Researcher: The binder covers a stretch of beta sheet, its adjoining loops and one face of a helix on a bacterial HicB-like antitoxin. It is a nanobody, and numbering runs sequentially along each chain, with no antibody scheme.

The target sequence is MKFSMGQRQETIYSYTVLFEPAEEGGYVVHVPSLPGCVTQGETFEEARAMAEDVIQLYIETLKDSGDDVPVERENIIVSRVATKIFA

The starting binder is EVQLAESGGGLVEPGGSLRLSCAASGRNLDKYQFGWGRQAPGKQRELVATITVDGLAFYVDSVKGRFTISRDNAKNTVYLQMNSLKPEDTAVYYCNAAPEEIGFDGGFSWGQGTQVTVSS

Backbone model:
């Protein structure tokens, strides 16, 4: 019966995740391609695990509602850009 | 920082119900997503339910159809209605808050927790 338990269609979703350090420690997790998809963790390990969980919950909720699941279009590049402001 | 105070935990028989409350205080509470997590003895804290700034609710599979999260922005209170409770729901339940916008001034918060025990 192992095959019947594990024989369902899987679709892999991949999203860019931003881990914003919190002043008191830990991280707020943001998923730019999924509006309102936010979570947190007191350590990076917890925040990373929470990120996987919240993305799954978000997608399942959209699918249950019959809504389209956003696809992260094009390869996102995350970079820092500095600028100088003269007082 | 957002301050959170949970209440409503207790001892209940399997199949019973509890309603948890989380009183929130602080600045810009309308910018925060709220939720509930839980931690059973010997386990890591897990997500239970989240409600967005716009009121959209998300649930882990193990509680779908049994738990309902809601927020009353006039009272700055978040609720978790827990029905059809099972022994597996036994845990300390924590209210949480996080800003939805990246770079927002403020951090996330967890409350002190309220114990929920479901036993026969």
């Amino acid at each position: 019966m192992k095959f019947s338990m594990g024989q369902r269609q899987e679709t892999i979703y991949s999203y860019t995740v931003l881990f914003e350090p919190a002043e008191e420690g830990g991280y707020v997790v943001h998923v730019p391609s999924l509006p309102g998809c936010v979570t947190q963790g007191e350590t990076f390990e917890e925040a990373r695990a929470m990120a996987e969980d919240v993305i799954q919950l978000y997608i399942e909720t959209l699918k249950d509602s019959g809504d389209d699941v956003p696809v992260e279009r094009e390869n996102i590049i995350v970079s820092r850009v500095a600028t100088k402001i003269f007082a | 920082e957002v301050q959170l105070a949970e209440s409503g935990g207790g001892l209940v028989e399997p199949g019973g119900s509890l309603r948890l409350s989380c009183a929130a205080s602080g600045r810009n509470l309308d910018k925060y997503q709220f939720g509930w997590g839980r931690q059973a003895p010997g386990k890591q804290r897990e997500l239970v339910a989240t409600i967005t700034v716009d009121g959209l609710a998300f649930y882990v599979d193990s509680v779908k159809g049994r738990f309902t999260i809601s927020r009353d922005n006039a009272k700055n209170t978040v609720y978790l209605q827990m029905n059809s409770l099972k022994p597996e729901d036994t845990a300390v339940y924590y209210c949480n808050a996080a800003p939805e916008e990246i770079g927002f001034d403020g951090g996330f918060s967890w409350g002190q927790g309220t114990q929920v025990t479901v036993s026969s």

Modeller: None of these binders has been made or tested, so every structure and binding effect is a prediction. The binder's CDR2 loop lies against the target helix around L57, Y58 and T61, while CDR3 spreads over the sheet, beside the target's acidic E20, E23 and E24.

Researcher: In CDR2, L56 has no consistent target contact, and F58 rests on target L57, Y58 and T61. Rate L56F with F58M as positive, negative, or null for affinity.

Modeller: Positive, by prediction, and this mutant becomes the running best. F56 reaches target T61, while M58 keeps the same helix partners. Broader coverage of the helix may help, but this mutant alone cannot separate the edits.

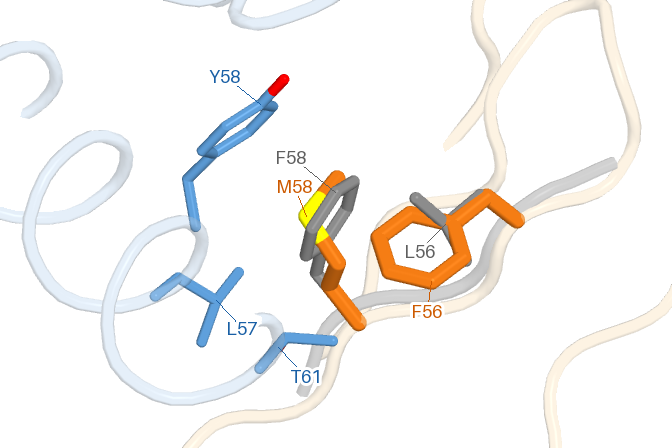
L56F and F58M beside target L57, Y58 and T61, with old side chains gray, new ones orange and target residues blue. Here and below, any dashes link polar atoms that lie close in one sampled model; only those that persist from model to model count as bonds in the text.

Researcher: In CDR3, the G103 backbone hydrogen-bonds to target E20, and G106 grazes target E23. Following G103I and G106D, how does the binder compare with the running best?

Modeller: It is predicted to bind worse, so both glycines stay. The mutant cannot be placed reliably on the target. Lost glycine flexibility or an added negative charge near the acidic loop could be responsible.

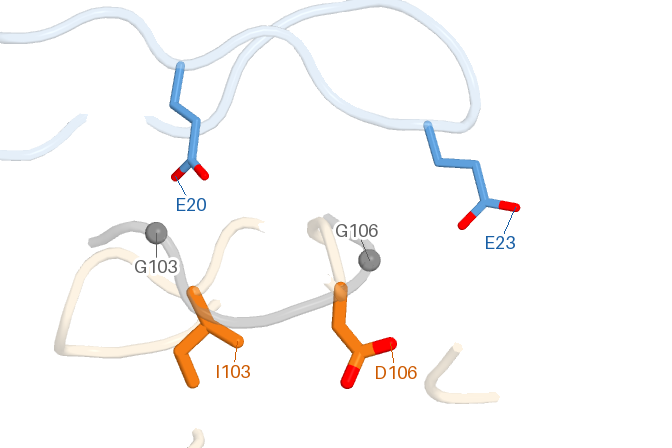
G103I and G106D with target E20 and E23.

Researcher: Q33 in CDR1 hydrogen-bonds to the backbone of target G36. Suppose Q33S were introduced. What would happen to binding?

Modeller: It is expected to improve, and Q33S joins the running best. Serine only brushes target G36 and V38, but binder E100 now settles against V38. The shorter side chain may make room for CDR3, repaying the lost hydrogen bond.

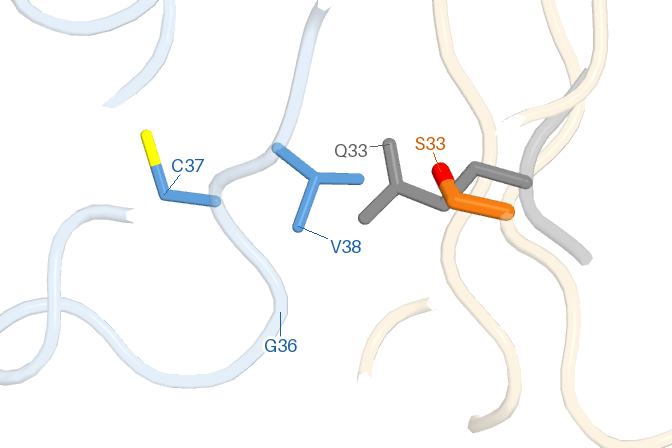
Q33S with target G36, C37 and V38.

Researcher: Binder A57 skims target T61, and I102 in CDR3 leans on target H30. What are A57L and I102Y likely to do to binding?

Modeller: Likely nothing, as modelled, and neither is kept. The leucine still only skims T61, while the tyrosine spreads across target L18, E20 and H30. That wider contact brings the pair no evident advantage.

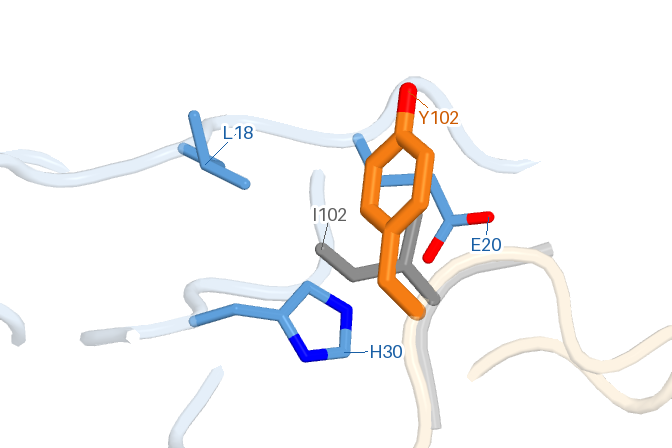
I102Y with target L18, E20 and H30.

Researcher: F56 now lies against target Y58, T61 and L62, and G107 in CDR3 just reaches target V28. How do you rate F56Y with G107F?

Modeller: Strongly negative for predicted affinity, so both are dropped. Y56 retains only T61, and F107 hardly meets target E23 and E24. Binder V60 also loses target L57, and binder F108 loses target E42. Bulk at 107 may distort the loop, although the new hydroxyl at 56 could contribute.

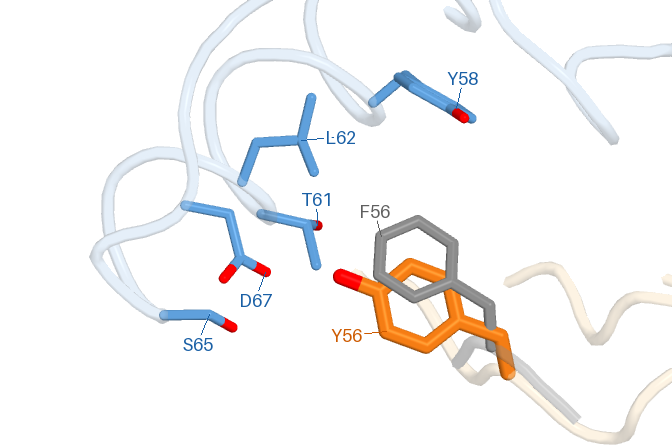
F56Y with target Y58, T61, L62, S65 and D67.

Researcher: Binder M58 sits on target L57, Y58 and T61. Following M58W, how does binding compare with the running best?

Modeller: It is computed to be far worse, and methionine stays. Tryptophan keeps those partners and adds target G36, C37 and V54, but framework residue L47 comes off target D53 and V54. The large ring may wedge the surfaces apart elsewhere even as it gains contacts of its own.

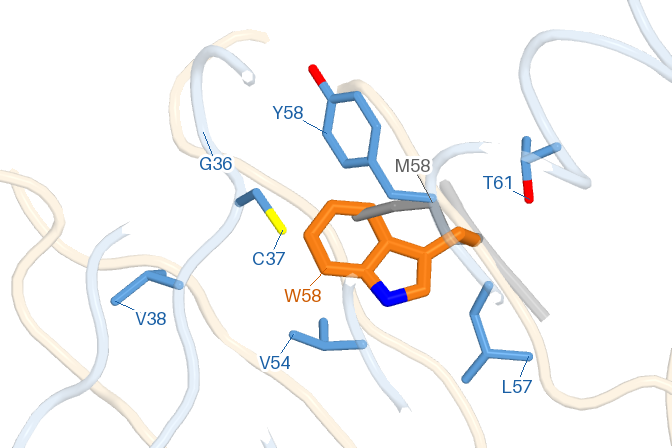
M58W among target G36, C37, V54, L57, Y58 and T61.

Researcher: Suppose F56R replaced the ring that meets target Y58, T61 and L62. What would happen?

Modeller: Probably little change in predicted binding, so F56 remains. Arginine makes only glancing contact with T61 and L62, and binder T52 loses target G36. The contacts do not explain why this costs so little.

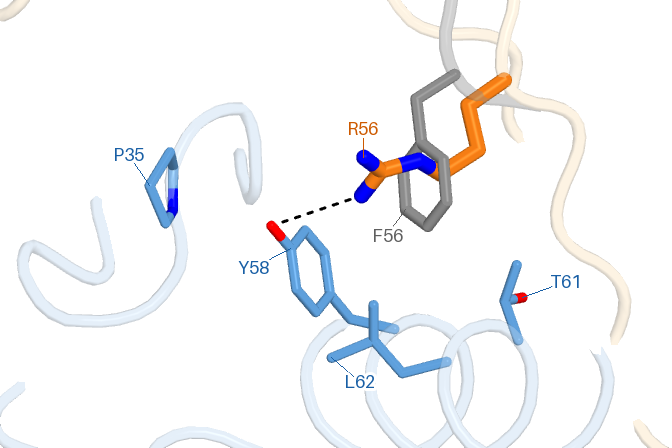
F56R with target P35, Y58, T61 and L62.

Researcher: M58F restores the starting residue where methionine touches target L57, Y58 and T61. What's that likely to do?

Modeller: Next to nothing is predicted, and M58 stays. Phenylalanine adds target V54, and the backbone of binder S109 gains a hydrogen bond to target Q40. Either hydrophobic side chain seems to fit, which suggests that L56F supplies the gain in the earlier pair.

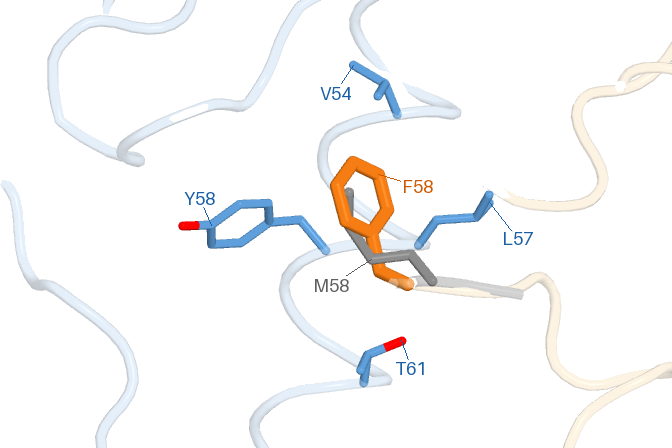
M58F with target V54, L57, Y58 and T61.

Researcher: G106 lightly touches target E24, while F108 in CDR3 nestles among target A22, G26, Y27, V28, Q40, G41 and E42. Rate G106N with F108Y.

Modeller: Null for computed affinity, so neither carries forward. N106 lies against target E23 with a hydrogen bond between their backbones. Y108 keeps most of the ring's contacts and hydrogen-bonds to the backbone of target G25 and G41. These bonds may only repay the cost of stripping water from polar groups.

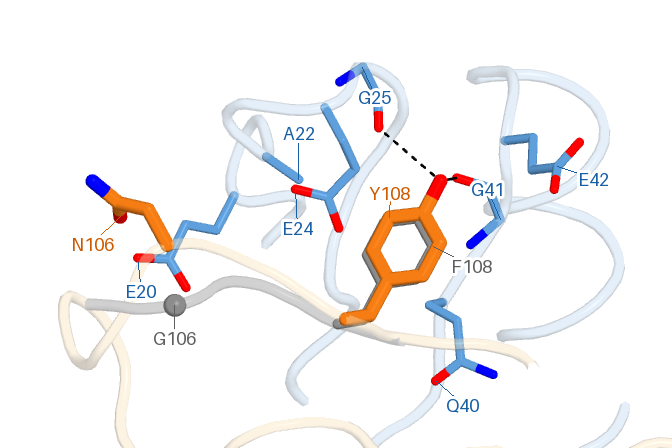
G106N and F108Y with target A22, E24, G25, Q40, G41 and E42.

Researcher: Binder A57 has just its faint contact with target T61. Following A57S, how does the mutant compare?

Modeller: It is expected to bind comparably, and alanine stays. Serine touches T61 just as faintly. Together with the leucine mutant, this suggests a peripheral position with little influence.

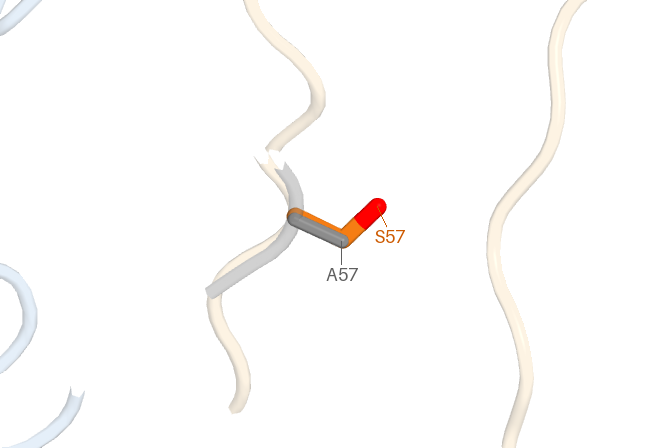
A57S, with no target residue near enough to be drawn.

Researcher: Suppose G103R and F108T were introduced, changing the glycine bonded to target E20 and the ring seated around target A22, V28 and Q40. What would happen?

Modeller: Predicted binding would weaken, so the running best stands. R103 keeps the backbone bond. T108 still touches A22, V28 and Q40 and hydrogen-bonds to target E24 and Q40, but gives up G26, Y27, G41 and E42. Contacts shift elsewhere too, with binder E100 leaving target G36. Losing the ring is a plausible cause, but so is replacing the glycine.

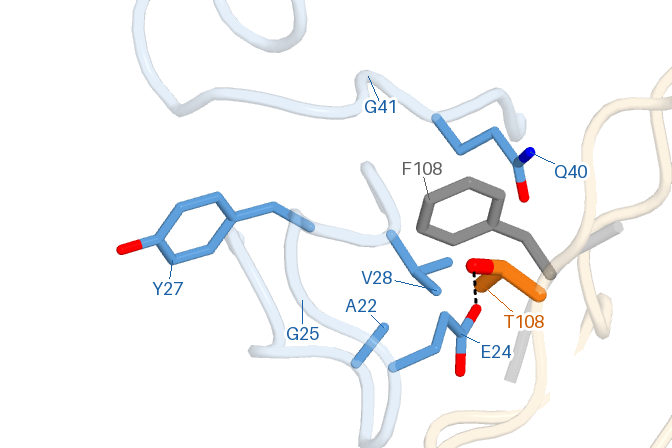
F108T with target A22, E24, Y27, V28 and Q40.

Researcher: T50 in CDR2 scarcely reaches target L57. What's T50S likely to do to binding?

Modeller: Likely nothing, according to the prediction, and T50 is retained. Serine has no lasting target contact, so threonine's extra methyl group appears to contribute little.

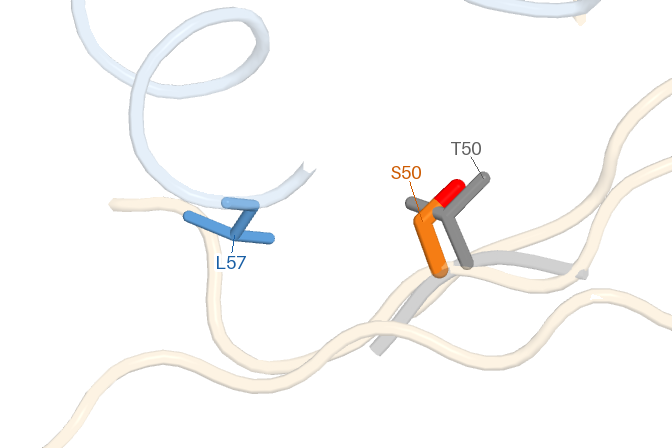
T50S with target L57.

Researcher: G103 holds target E20 through its backbone. Rate G103P on its own.

Modeller: Negative for predicted affinity, and glycine stays. Proline lacks a backbone NH to donate and only grazes E20, which bonds to the backbone of binder F104 instead. Since the arginine mutant keeps the bond and also fares worse, glycine's freedom to bend may matter too, though only this mutant isolates the position.

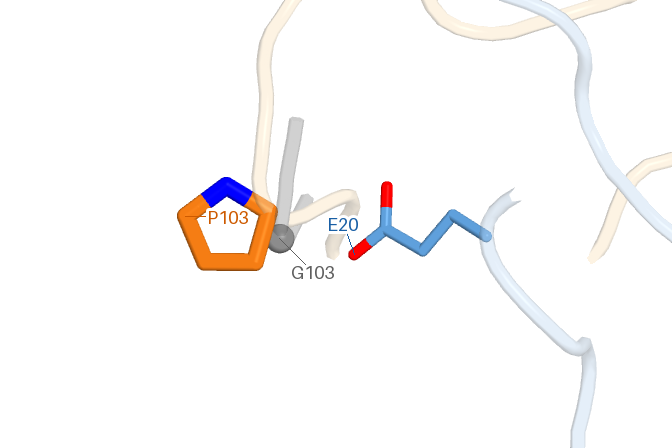
G103P with target E20.

Researcher: T52 in CDR2 rests against target G36. Following T52W, how does the binder compare with the running best?

Modeller: Its modelled binding is far worse, so the edit is discarded. No dependable bound arrangement emerges from which to read contacts. A target glycine allows close approach to the backbone, and tryptophan may simply be too large for that space.

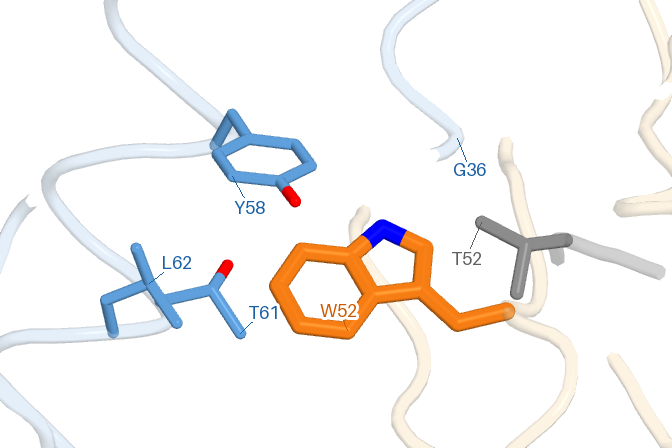
T52W with target G36, Y58, T61 and L62.

Researcher: E100 in CDR3 lies across target G36 and V38. Suppose E100S were introduced. What would happen?

Modeller: Binding is predicted to weaken greatly, and E100 stays. Serine loses both partners and merely brushes target H30. Binder F108 also loses target G26 and E42, and binder L47 loses target D53. Glutamate's length may fill space and brace the loop, which would explain its value despite the target's many acidic residues.

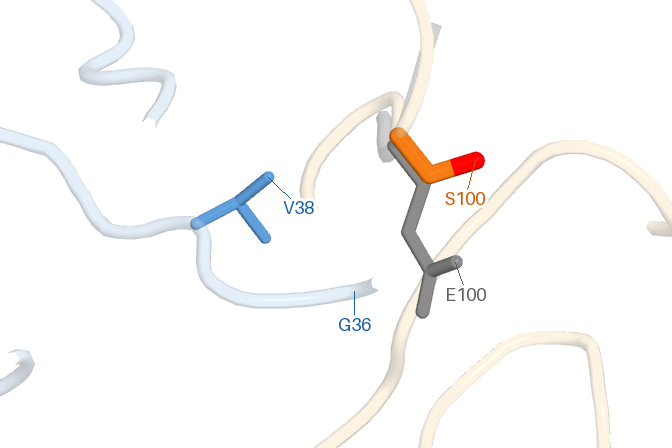
E100S with target G36 and V38.

Researcher: A98 in CDR3 touches target V38. What's A98V likely to do to binding?

Modeller: Enhance it, the predictions say, and A98V enters the running best. Valine covers target T39 as well as V38, although binder L47 loses target M50, D53 and V54. A snugger hydrophobic fit against the strand may outweigh that loss.

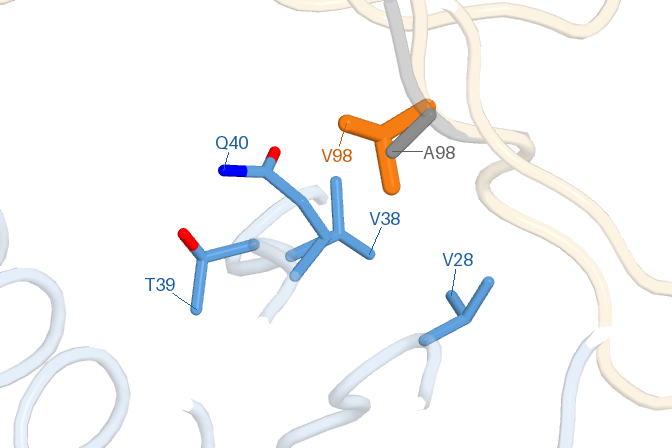
A98V with target V28, V38, T39 and Q40.

Researcher: Binder G107 now lightly contacts target A22, E24 and V28. Rate G107S for affinity.

Modeller: Negative, as computed, so glycine is kept. Serine gains a hydrogen bond to target E24, so the contacts alone do not explain the decline. As in the mutant containing G107F, a side chain here may disturb the loop shape that seats F108.

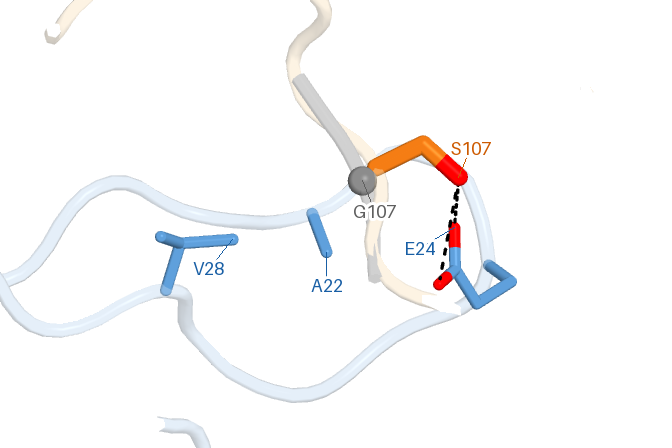
G107S with target A22, E24 and V28.

Researcher: Which design is best overall?

Modeller: The one carrying Q33S, L56F, F58M and A98V. It is predicted to bind far better than the start, with moderate confidence in the modelled interface.

Its sequence is EVQLAESGGGLVEPGGSLRLSCAASGRNLDKYSFGWGRQAPGKQRELVATITVDGFAMYVDSVKGRFTISRDNAKNTVYLQMNSLKPEDTAVYYCNAVPEEIGFDGGFSWGQGTQVTVSS

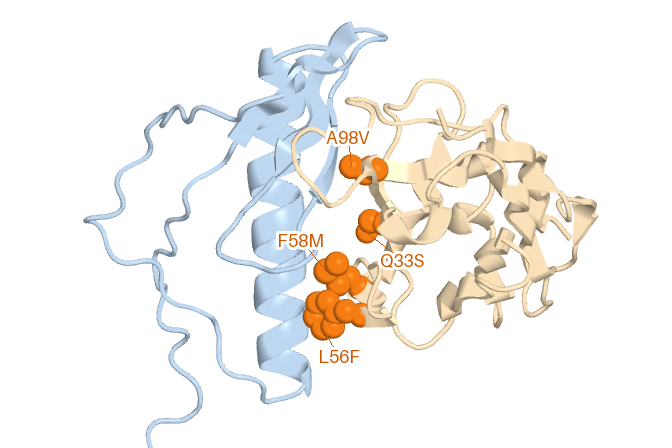
The whole final complex, with the target pale blue, the binder pale orange and side chains that differ from the start as orange spheres.

Researcher: What does this target want from a binder?

Modeller: The predictions favor a close fit along target G36 to T39, with a small serine at binder position 33, valine at 98 and the long glutamate at 100. On the helix, they favor F56, though arginine does about as well, and either methionine or phenylalanine at 58. Across the sheet, the best design sets I102 on target L18 and H30, and an aromatic ring at 108 among target A22, V28 and Q40, although neither position is changed alone.

They also favor keeping glycine at binder positions 103 and 107, and avoiding tryptophan at 52 and 58 or shortening E100 to serine. The edits at 50 and 57 offer little. Extra contacts and hydrogen bonds do not reliably improve predicted binding here, and side chains seem to do best when sized to the space available.